# Mutating a minibinder against glutamyl-tRNA amidotransferase

The target is glutamyl-tRNA amidotransferase from Candidatus Magasanikbacteria.

Target sequence: MNIIQQIESDVADAMKQHEEVRLSTLRLVRAAIKNQEIEQRAKGDVDLAQLAIAVLKRHVKQTQEAIEDFKKGNRTDLVARAEQEIAVMQSYLPAELSDAEISVIVDDVFAGLGDTPHQGKAIGEVMKKIAGRADGARVRNLVELRLKKV

Starting binder: DEDEEEDLDEEEEEERTKFYDQKLFDLIDLLAETAAEVKDPKFARKLIRLAFKIKAKLYANSYNAKDARKLYKKFEKEVEKLLRRVRRAESQ

A model of the two together, with the target as the first chain:
Amino acid sequence: MNIIQQIESDVADAMKQHEEVRLSTLRLVRAAIKNQEIEQRAKGDVDLAQLAIAVLKRHVKQTQEAIEDFKKGNRTDLVARAEQEIAVMQSYLPAELSDAEISVIVDDVFAGLGDTPHQGKAIGEVMKKIAGRADGARVRNLVELRLKKV
Amino acid sequence: DEDEEEDLDEEEEEERTKFYDQKLFDLIDLLAETAAEVKDPKFARKLIRLAFKIKAKLYANSYNAKDARKLYKKFEKEVEKLLRRVRRAESQ
């Protein structure tokens, strides 16, 4: 079942199970995907699966940023809701690697490349092994830290 | 005494803010569900854009119950107006 079909099925399931925050999150995600599809279709062909993943990643990031504002305003109710919303959206995305897991991959790459590898080559090899499970900025930072130790 | 009075005032203010925030979430839910059901993509887009406009204002972190109430009253009218137009157009 593709990601769009899974989201539609989960809307129906959340409705049957009376999961209010999950249902609200899924309705809005579905709407965001439809809105982006309408915009993109005016410009050319659309890969809906890739579009849905991009929309989900953007909204996870936006919601994570909003949590910091909610904490400053002592809105613990909105923090709790936003955390639930993030969990729902992240369930459709590949699991992110921890810094420790990335560092193991970085060390493995450096072992194969020698003691003083070119930074771009090291980042490229690490990104291959990461396979989209970590933000590129995190990977670059960890690779840069490893190069300084060399 | 001072702490107790402040806690009661802040607790009532927070509770009223939460009440109107939930009303705003209800409007967002209505718009998103309606957008999935409408046939005309122009109306679907208008409904979706209004839903995100409301969410953005809610997320601006109004801590004041009075401001949350004003936001709800404003958007309730905008939603009603848009839904009336949608119903008229889709009833043909």
């Amino acid at each position: 079942m593709n990601i769009i079909q899974q989201i539609e099925s989960d809307v129906a399931d959340a409705m049957k199970q009376h999961e209010e925050v999950r249902l609200s999150t899924l309705r809005l995600v579905r709407a965001a995907i439809k809105n982006q599809e309408i915009e993109q279709r005016a410009k050319g062909d659309v890969d809906l699966a890739q579009l849905a993943i991009a929309v989900l990643k953007r909204h996870v990031k936006q919601t994570q940023e909003a949590i910091e504002d909610f904490k400053k305003g002592n809105r613990t109710d909105l923090v709790a809701r936003a955390e639930q919303e993030i969990a729902v959206m992240q369930s459709y995305l590949p699991a992110e690697l921890s810094d420790a897991e990335i560092s193991v991959i970085v060390d493995d790459v450096f072992a194969g490349l020698g003691d003083t590898p070119h930074q771009g080559k090291a980042i490229g090899e690490v990104m291959k092994k990461i396979a989209g499970r970590a933000d590129g900025a995190r990977v670059r930072n960890l690779v840069e830290l490893r190069l300084k130790k060399v | 005494d001072e702490d107790e009075e402040e806690d009661l005032d802040e607790e009532e203010e927070e509770e009223r803010t939460k009440f109107y925030d939930q009303k705003l979430f209800d409007l967002i839910d209505l718009l998103a569900e309606t957008a999935a059901e409408v046939k005309d993509p122009k109306f679907a887009r208008k409904l979706i854009r209004l839903a995100f406009k409301i969410k953005a204002k809610l997320y601006a972190n109004s801590y004041n119950a009075k401001d949350a109430r004003k936001l709800y009253k404003k958007f309730e009218k905008e939603v009603e107006k848009l839904l009336r137009r949608v119903r008229r157009a889709e009833s043909q």

All structures and outcomes here are computed rather than measured, with each effect judged by comparing predicted interfaces.

## D29->N and P41->R

Are D29->N and P41->R expected to increase affinity? No, a decrease is expected. N29 keeps the hydrogen bond to target S24 but loses the packing. R41 only grazes target I38, where proline sat snugly, and binder A35 loses its backbone hydrogen bond to target K34. Either mutation could be responsible.

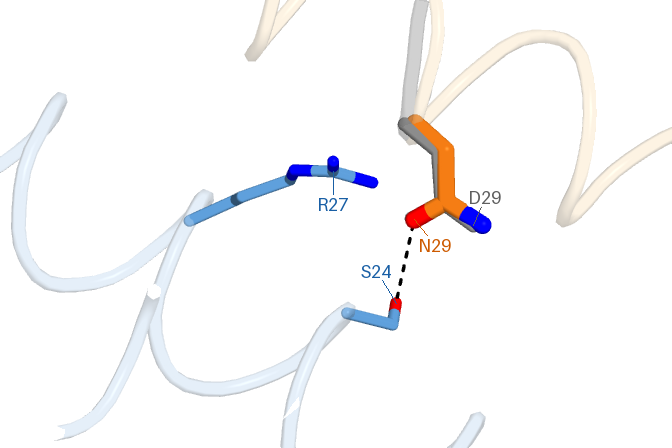
D29->N near target S24 and R27, with the old side chain gray, the new one orange and target residues blue. In every panel, a dashed line is a polar contact in that particular model; some don't hold up in repeat predictions, and the text doesn't count them.

## Q22->E and L58->E

Where does the candidate with Q22->E and L58->E land relative to the parent sequence, our best design so far? It is predicted to fall below it. Q22 brushed target E20 and R81, and L58 brushed target L78, but neither glutamate holds a contact. Negative charge may be unwelcome beside the acidic E20 or the greasy L78.

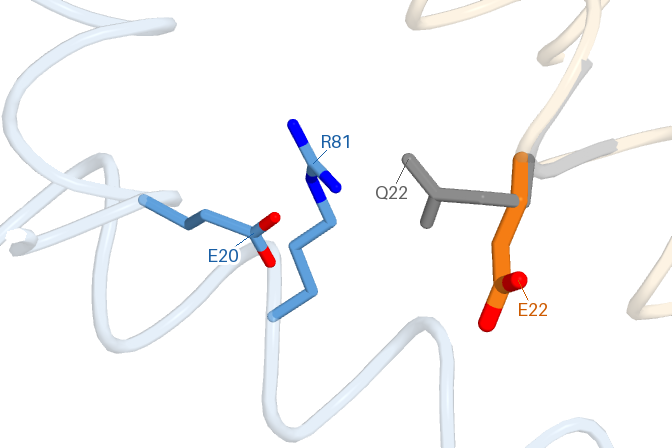
Q22->E with target E20 and R81.

## T17->L and F25->D

Is T17->L with F25->D a gain or a loss for binding? The prediction is a large loss. L17 settles against target R75, while position 25 trades packing on target L78 and R81 for a salt bridge to R81. The new contacts seem a poor substitute for a broad aromatic surface.

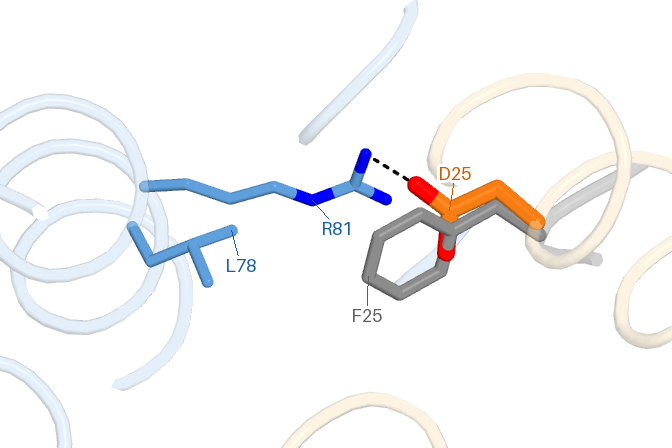
F25->D with target L78 and R81.

## A32->G and Y63->A

Should we expect tighter binding from A32->G and Y63->A? No, we should expect much weaker binding. Binder position 32 lets go of target R27, and position 63 lets go of target G73 and R75. Binder A35 also loses its bond to target K34, and binder K55 its packing against target L28. Trimming both side chains may loosen the wider interface.

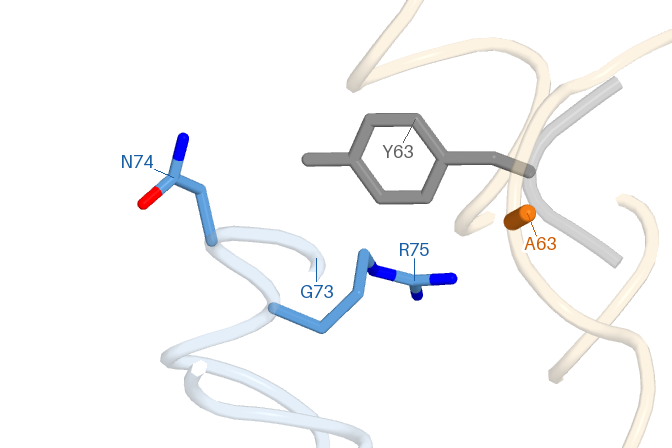
Y63->A with target G73, N74 and R75.

## D29->N and Y63->K

Where do D29->N and Y63->K leave the binder? About level with the parent sequence in the predictions, so neither is kept. This time N29 rests against target S24 without the hydrogen bond. K63 loses target R75 but still lies against G73, suggesting that a long side chain can do part of tyrosine's job.

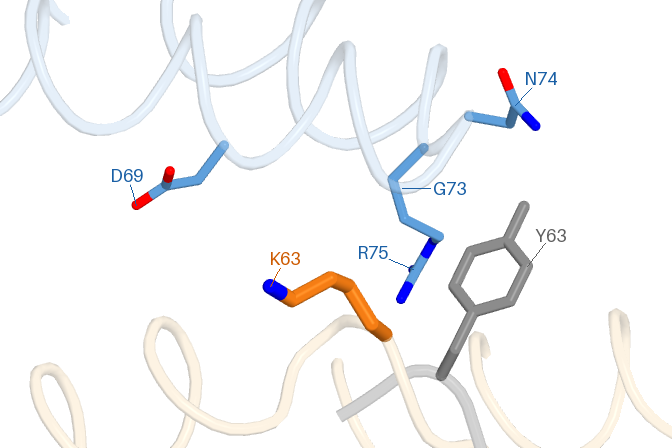
Y63->K with target D69, G73, N74 and R75.

## K18->H and Q22->N

Do K18->H and Q22->N help or hurt predicted binding? It looks like a wash. H18 preserves the packing on target D77 and adds a hydrogen bond to it, while N22 drops faint contacts with target E20 and R81. The extra bond may be worth little if it merely replaces one to water.

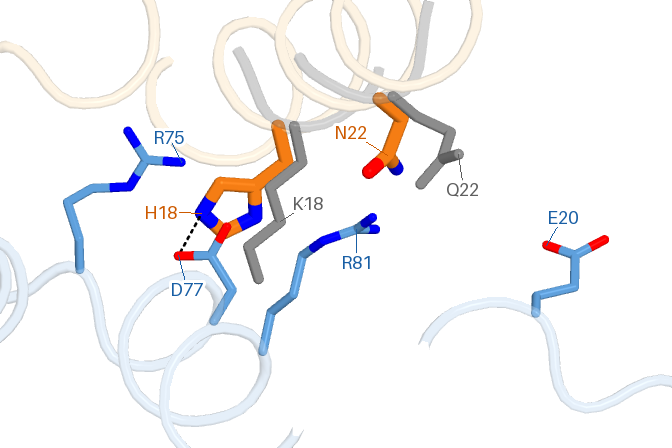
K18->H and Q22->N with target E20, R75, D77 and R81.

## A35->Q and A36->E

Are A35->Q and A36->E expected to raise affinity? No, a steep drop is expected. Q35 only skims target K34 and I38, without alanine's backbone hydrogen bond to K34, and E36 loses light contact with target R30 and K34. The binder shifts, and its D29 and A32 stop packing against target S24 and R27, respectively. Larger side chains may not fit here.

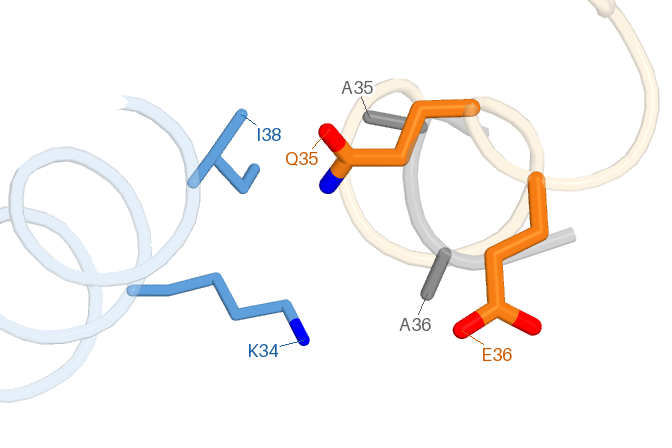
A35->Q and A36->E with target K34 and I38, the old binder overlaid on the new pose.

## V38->I and F52->H

How does the candidate with V38->I and F52->H compare with the parent sequence? It is predicted to land far below. Binder I38, in a loop, loses valine's glancing contact with target K34. H52 still meets target L28 and A32, but hydrogen bonds to target H59 instead of packing against it. A polar ring plausibly suits this largely hydrophobic patch less well, though the loop mutation may contribute.

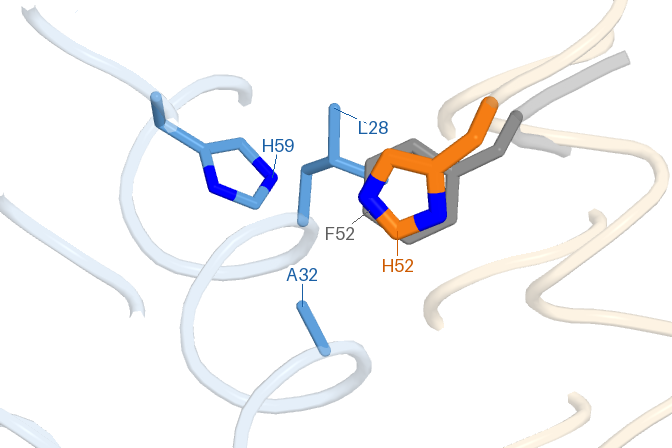
F52->H with target L28, A32 and H59.

## E33->R and Y59->R

Is E33->R with Y59->R a gain or a loss? It is a predicted gain, and this candidate becomes the parent sequence. R59 gives up tyrosine's hydrogen bond to target E85 but keeps A66 and F70, extends its packing to target E65 and D69, and forms a salt bridge with D69. Arginine's long stem and positive tip seem well matched to this acidic helix.

R33 looks less comfortable: it still leans on target R27, but like charges now meet, and the salt bridges to target R27 and R30 are gone. Binder D29 takes over pairing with R27, dropping its hydrogen bond to target S24. Binder L58 gains packing on target L78, and binder S62 swaps a backbone bond to target R75 for contact with F70. The credit belongs to the two mutations together.

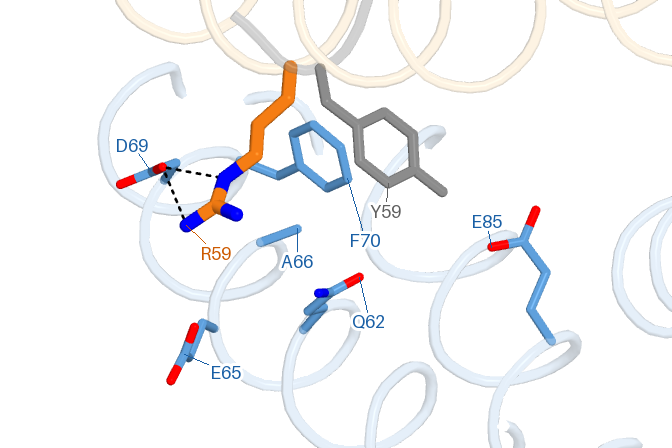
Y59->R with target Q62, E65, A66, D69, F70 and E85.

## K18->V and D21->N

Are K18->V and D21->N expected to strengthen binding? No, little change is expected, and they are left behind. V18 sits against target D77 as lysine did. N21 loses the salt bridge to target R75, but replaces a like-charge encounter with D77 by a hydrogen bond and touches target L78. These effects may cancel.

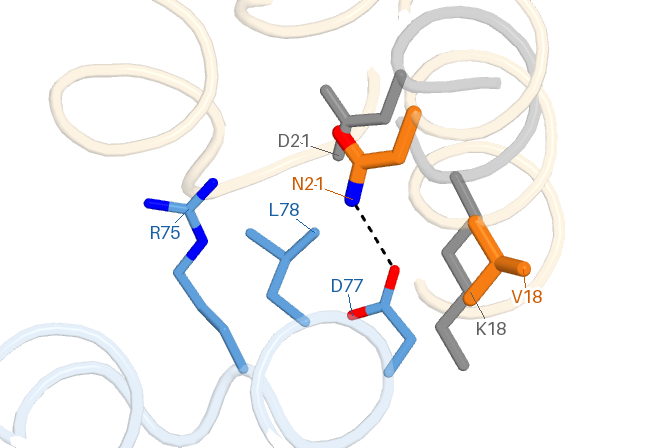
D21->N and K18->V with target R75, D77 and L78.

## F25->Y and I48->K

Where does the candidate with F25->Y and I48->K land? Far below the parent sequence, with no reliable binding pose predicted. F25 lay against target L78 and R81, and I48 against target A31 and N35. Burying a hydroxyl or a charge at these sites could be costly, but there are no trustworthy new contacts to check.

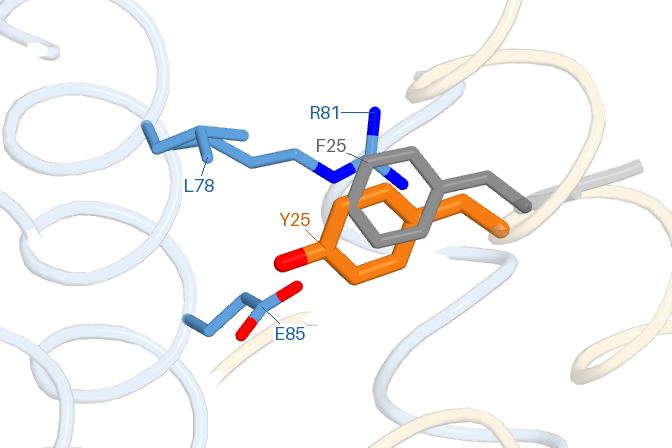
F25->Y with target L78, R81 and E85.

## D21->W and A51->F

Do D21->W and A51->F add to binding or take from it? The prediction is a heavy loss, and the binder cannot be placed with confidence. D21 paired with target R75, while A51 just reached target L28. Two bulky rings may crowd the interface, although that remains a guess.

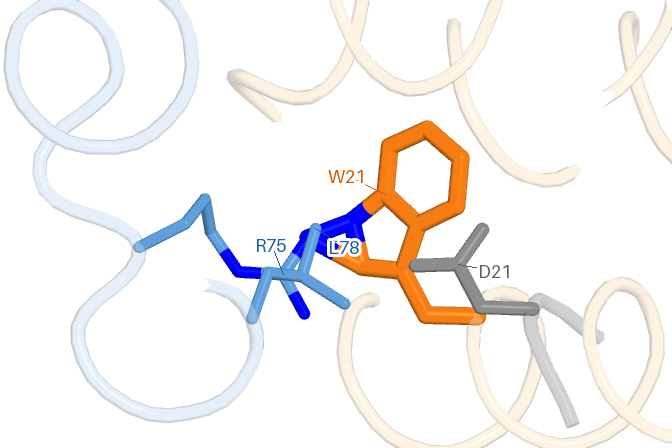
D21->W with target R75 and L78.

## A35->G and R59->Y

Should A35->G and R59->Y increase affinity? No, a decrease is predicted. G35 keeps the backbone bond to target K34. Y59 recovers its hydrogen bond to target E85 but loses E65 and D69, salt bridge included, and binder P41, L58 and Y63 lose packing too. This supports arginine at 59, though glycine may also destabilize its own helix.

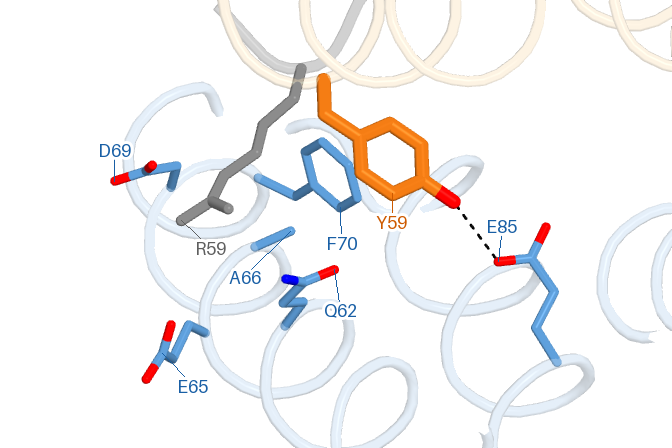
R59->Y with target Q62, E65, A66, D69, F70 and E85.

## L58->M and S62->T

Where do L58->M and S62->T put the candidate? On par with the parent sequence in the predictions, so neither is adopted. M58 leaves target L78 and only grazes F70, T62 loses its hold on F70, and binder Y63 slips off target D69 and K72. The lost contacts do not explain the tie, unless they contribute little.

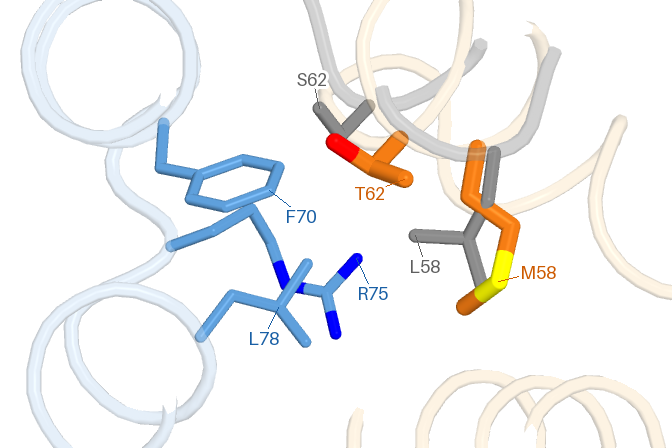
S62->T and L58->M with target F70, R75 and L78.

## I28->M and L58->I

Is I28->M with L58->I a gain or a loss for binding? A gain is predicted, and both mutations join the parent sequence. M28 rests on target L28 as isoleucine did, while I58 pulls back to a light touch on target L78. Binder R45 gains a hydrogen bond to target N35, and binder D29 loses packing on target S24. Flexible methionine may let the helices seat better, but the contacts offer no clear explanation.

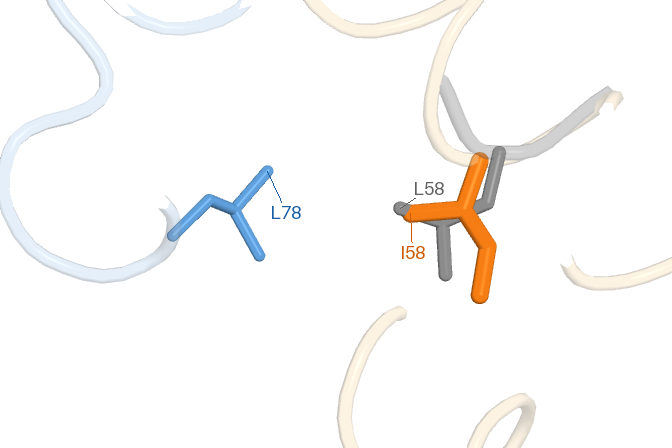
L58->I with target L78.

## A35->K and I48->M

Are A35->K and I48->M expected to improve affinity? No, a large decrease is expected, and no dependable pose emerges. A35 bonded through its backbone to target K34, and I48 fitted against target A31 and N35. Lysine may crowd and repel K34, or methionine may fit isoleucine's site poorly.

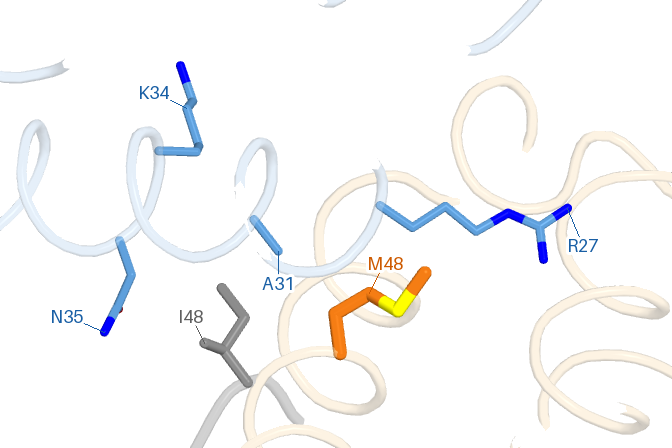
I48->M with target R27, A31, K34 and N35.

## What this target wants from a binder

The best design carries I28->M, E33->R, L58->I and Y59->R. It is predicted to bind better than the starting binder, with a confidently modelled interface.

Final sequence: DEDEEEDLDEEEEEERTKFYDQKLFDLMDLLARTAAEVKDPKFARKLIRLAFKIKAKIRANSYNAKDARKLYKKFEKEVEKLLRRVRRAESQ

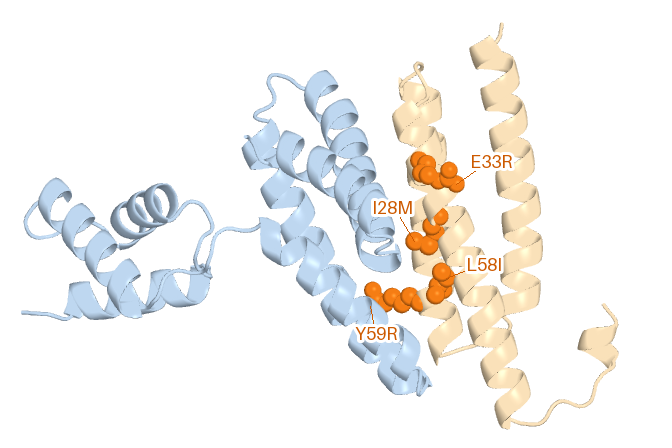
The final complex, with the target pale blue, the binder pale orange and side chains that differ from the start as orange spheres.

Because mutations came in pairs, lessons about single positions are inferences. The predictions favor a hydrophobic binder face: F25 against target L78 and R81, M28 against target L28, I48 against target A31 and N35, and F52 against target L28, A32 and H59. Around it, the favored design pairs charges: binder R59 with target D69, binder K55 with target E85, and binder D29 with target R27.

The predictions also favor keeping alanine at binder positions 32, 35, 36 and 51, proline at 41, a nonpolar residue at 58 and a long side chain at 63. Binder positions 18, 21, 22 and 62 tolerate some substitutions. The changes they disfavor are polar or charged groups on the hydrophobic face, glutamates at 22 and 58, and bulk where the binder's alanines approach the target.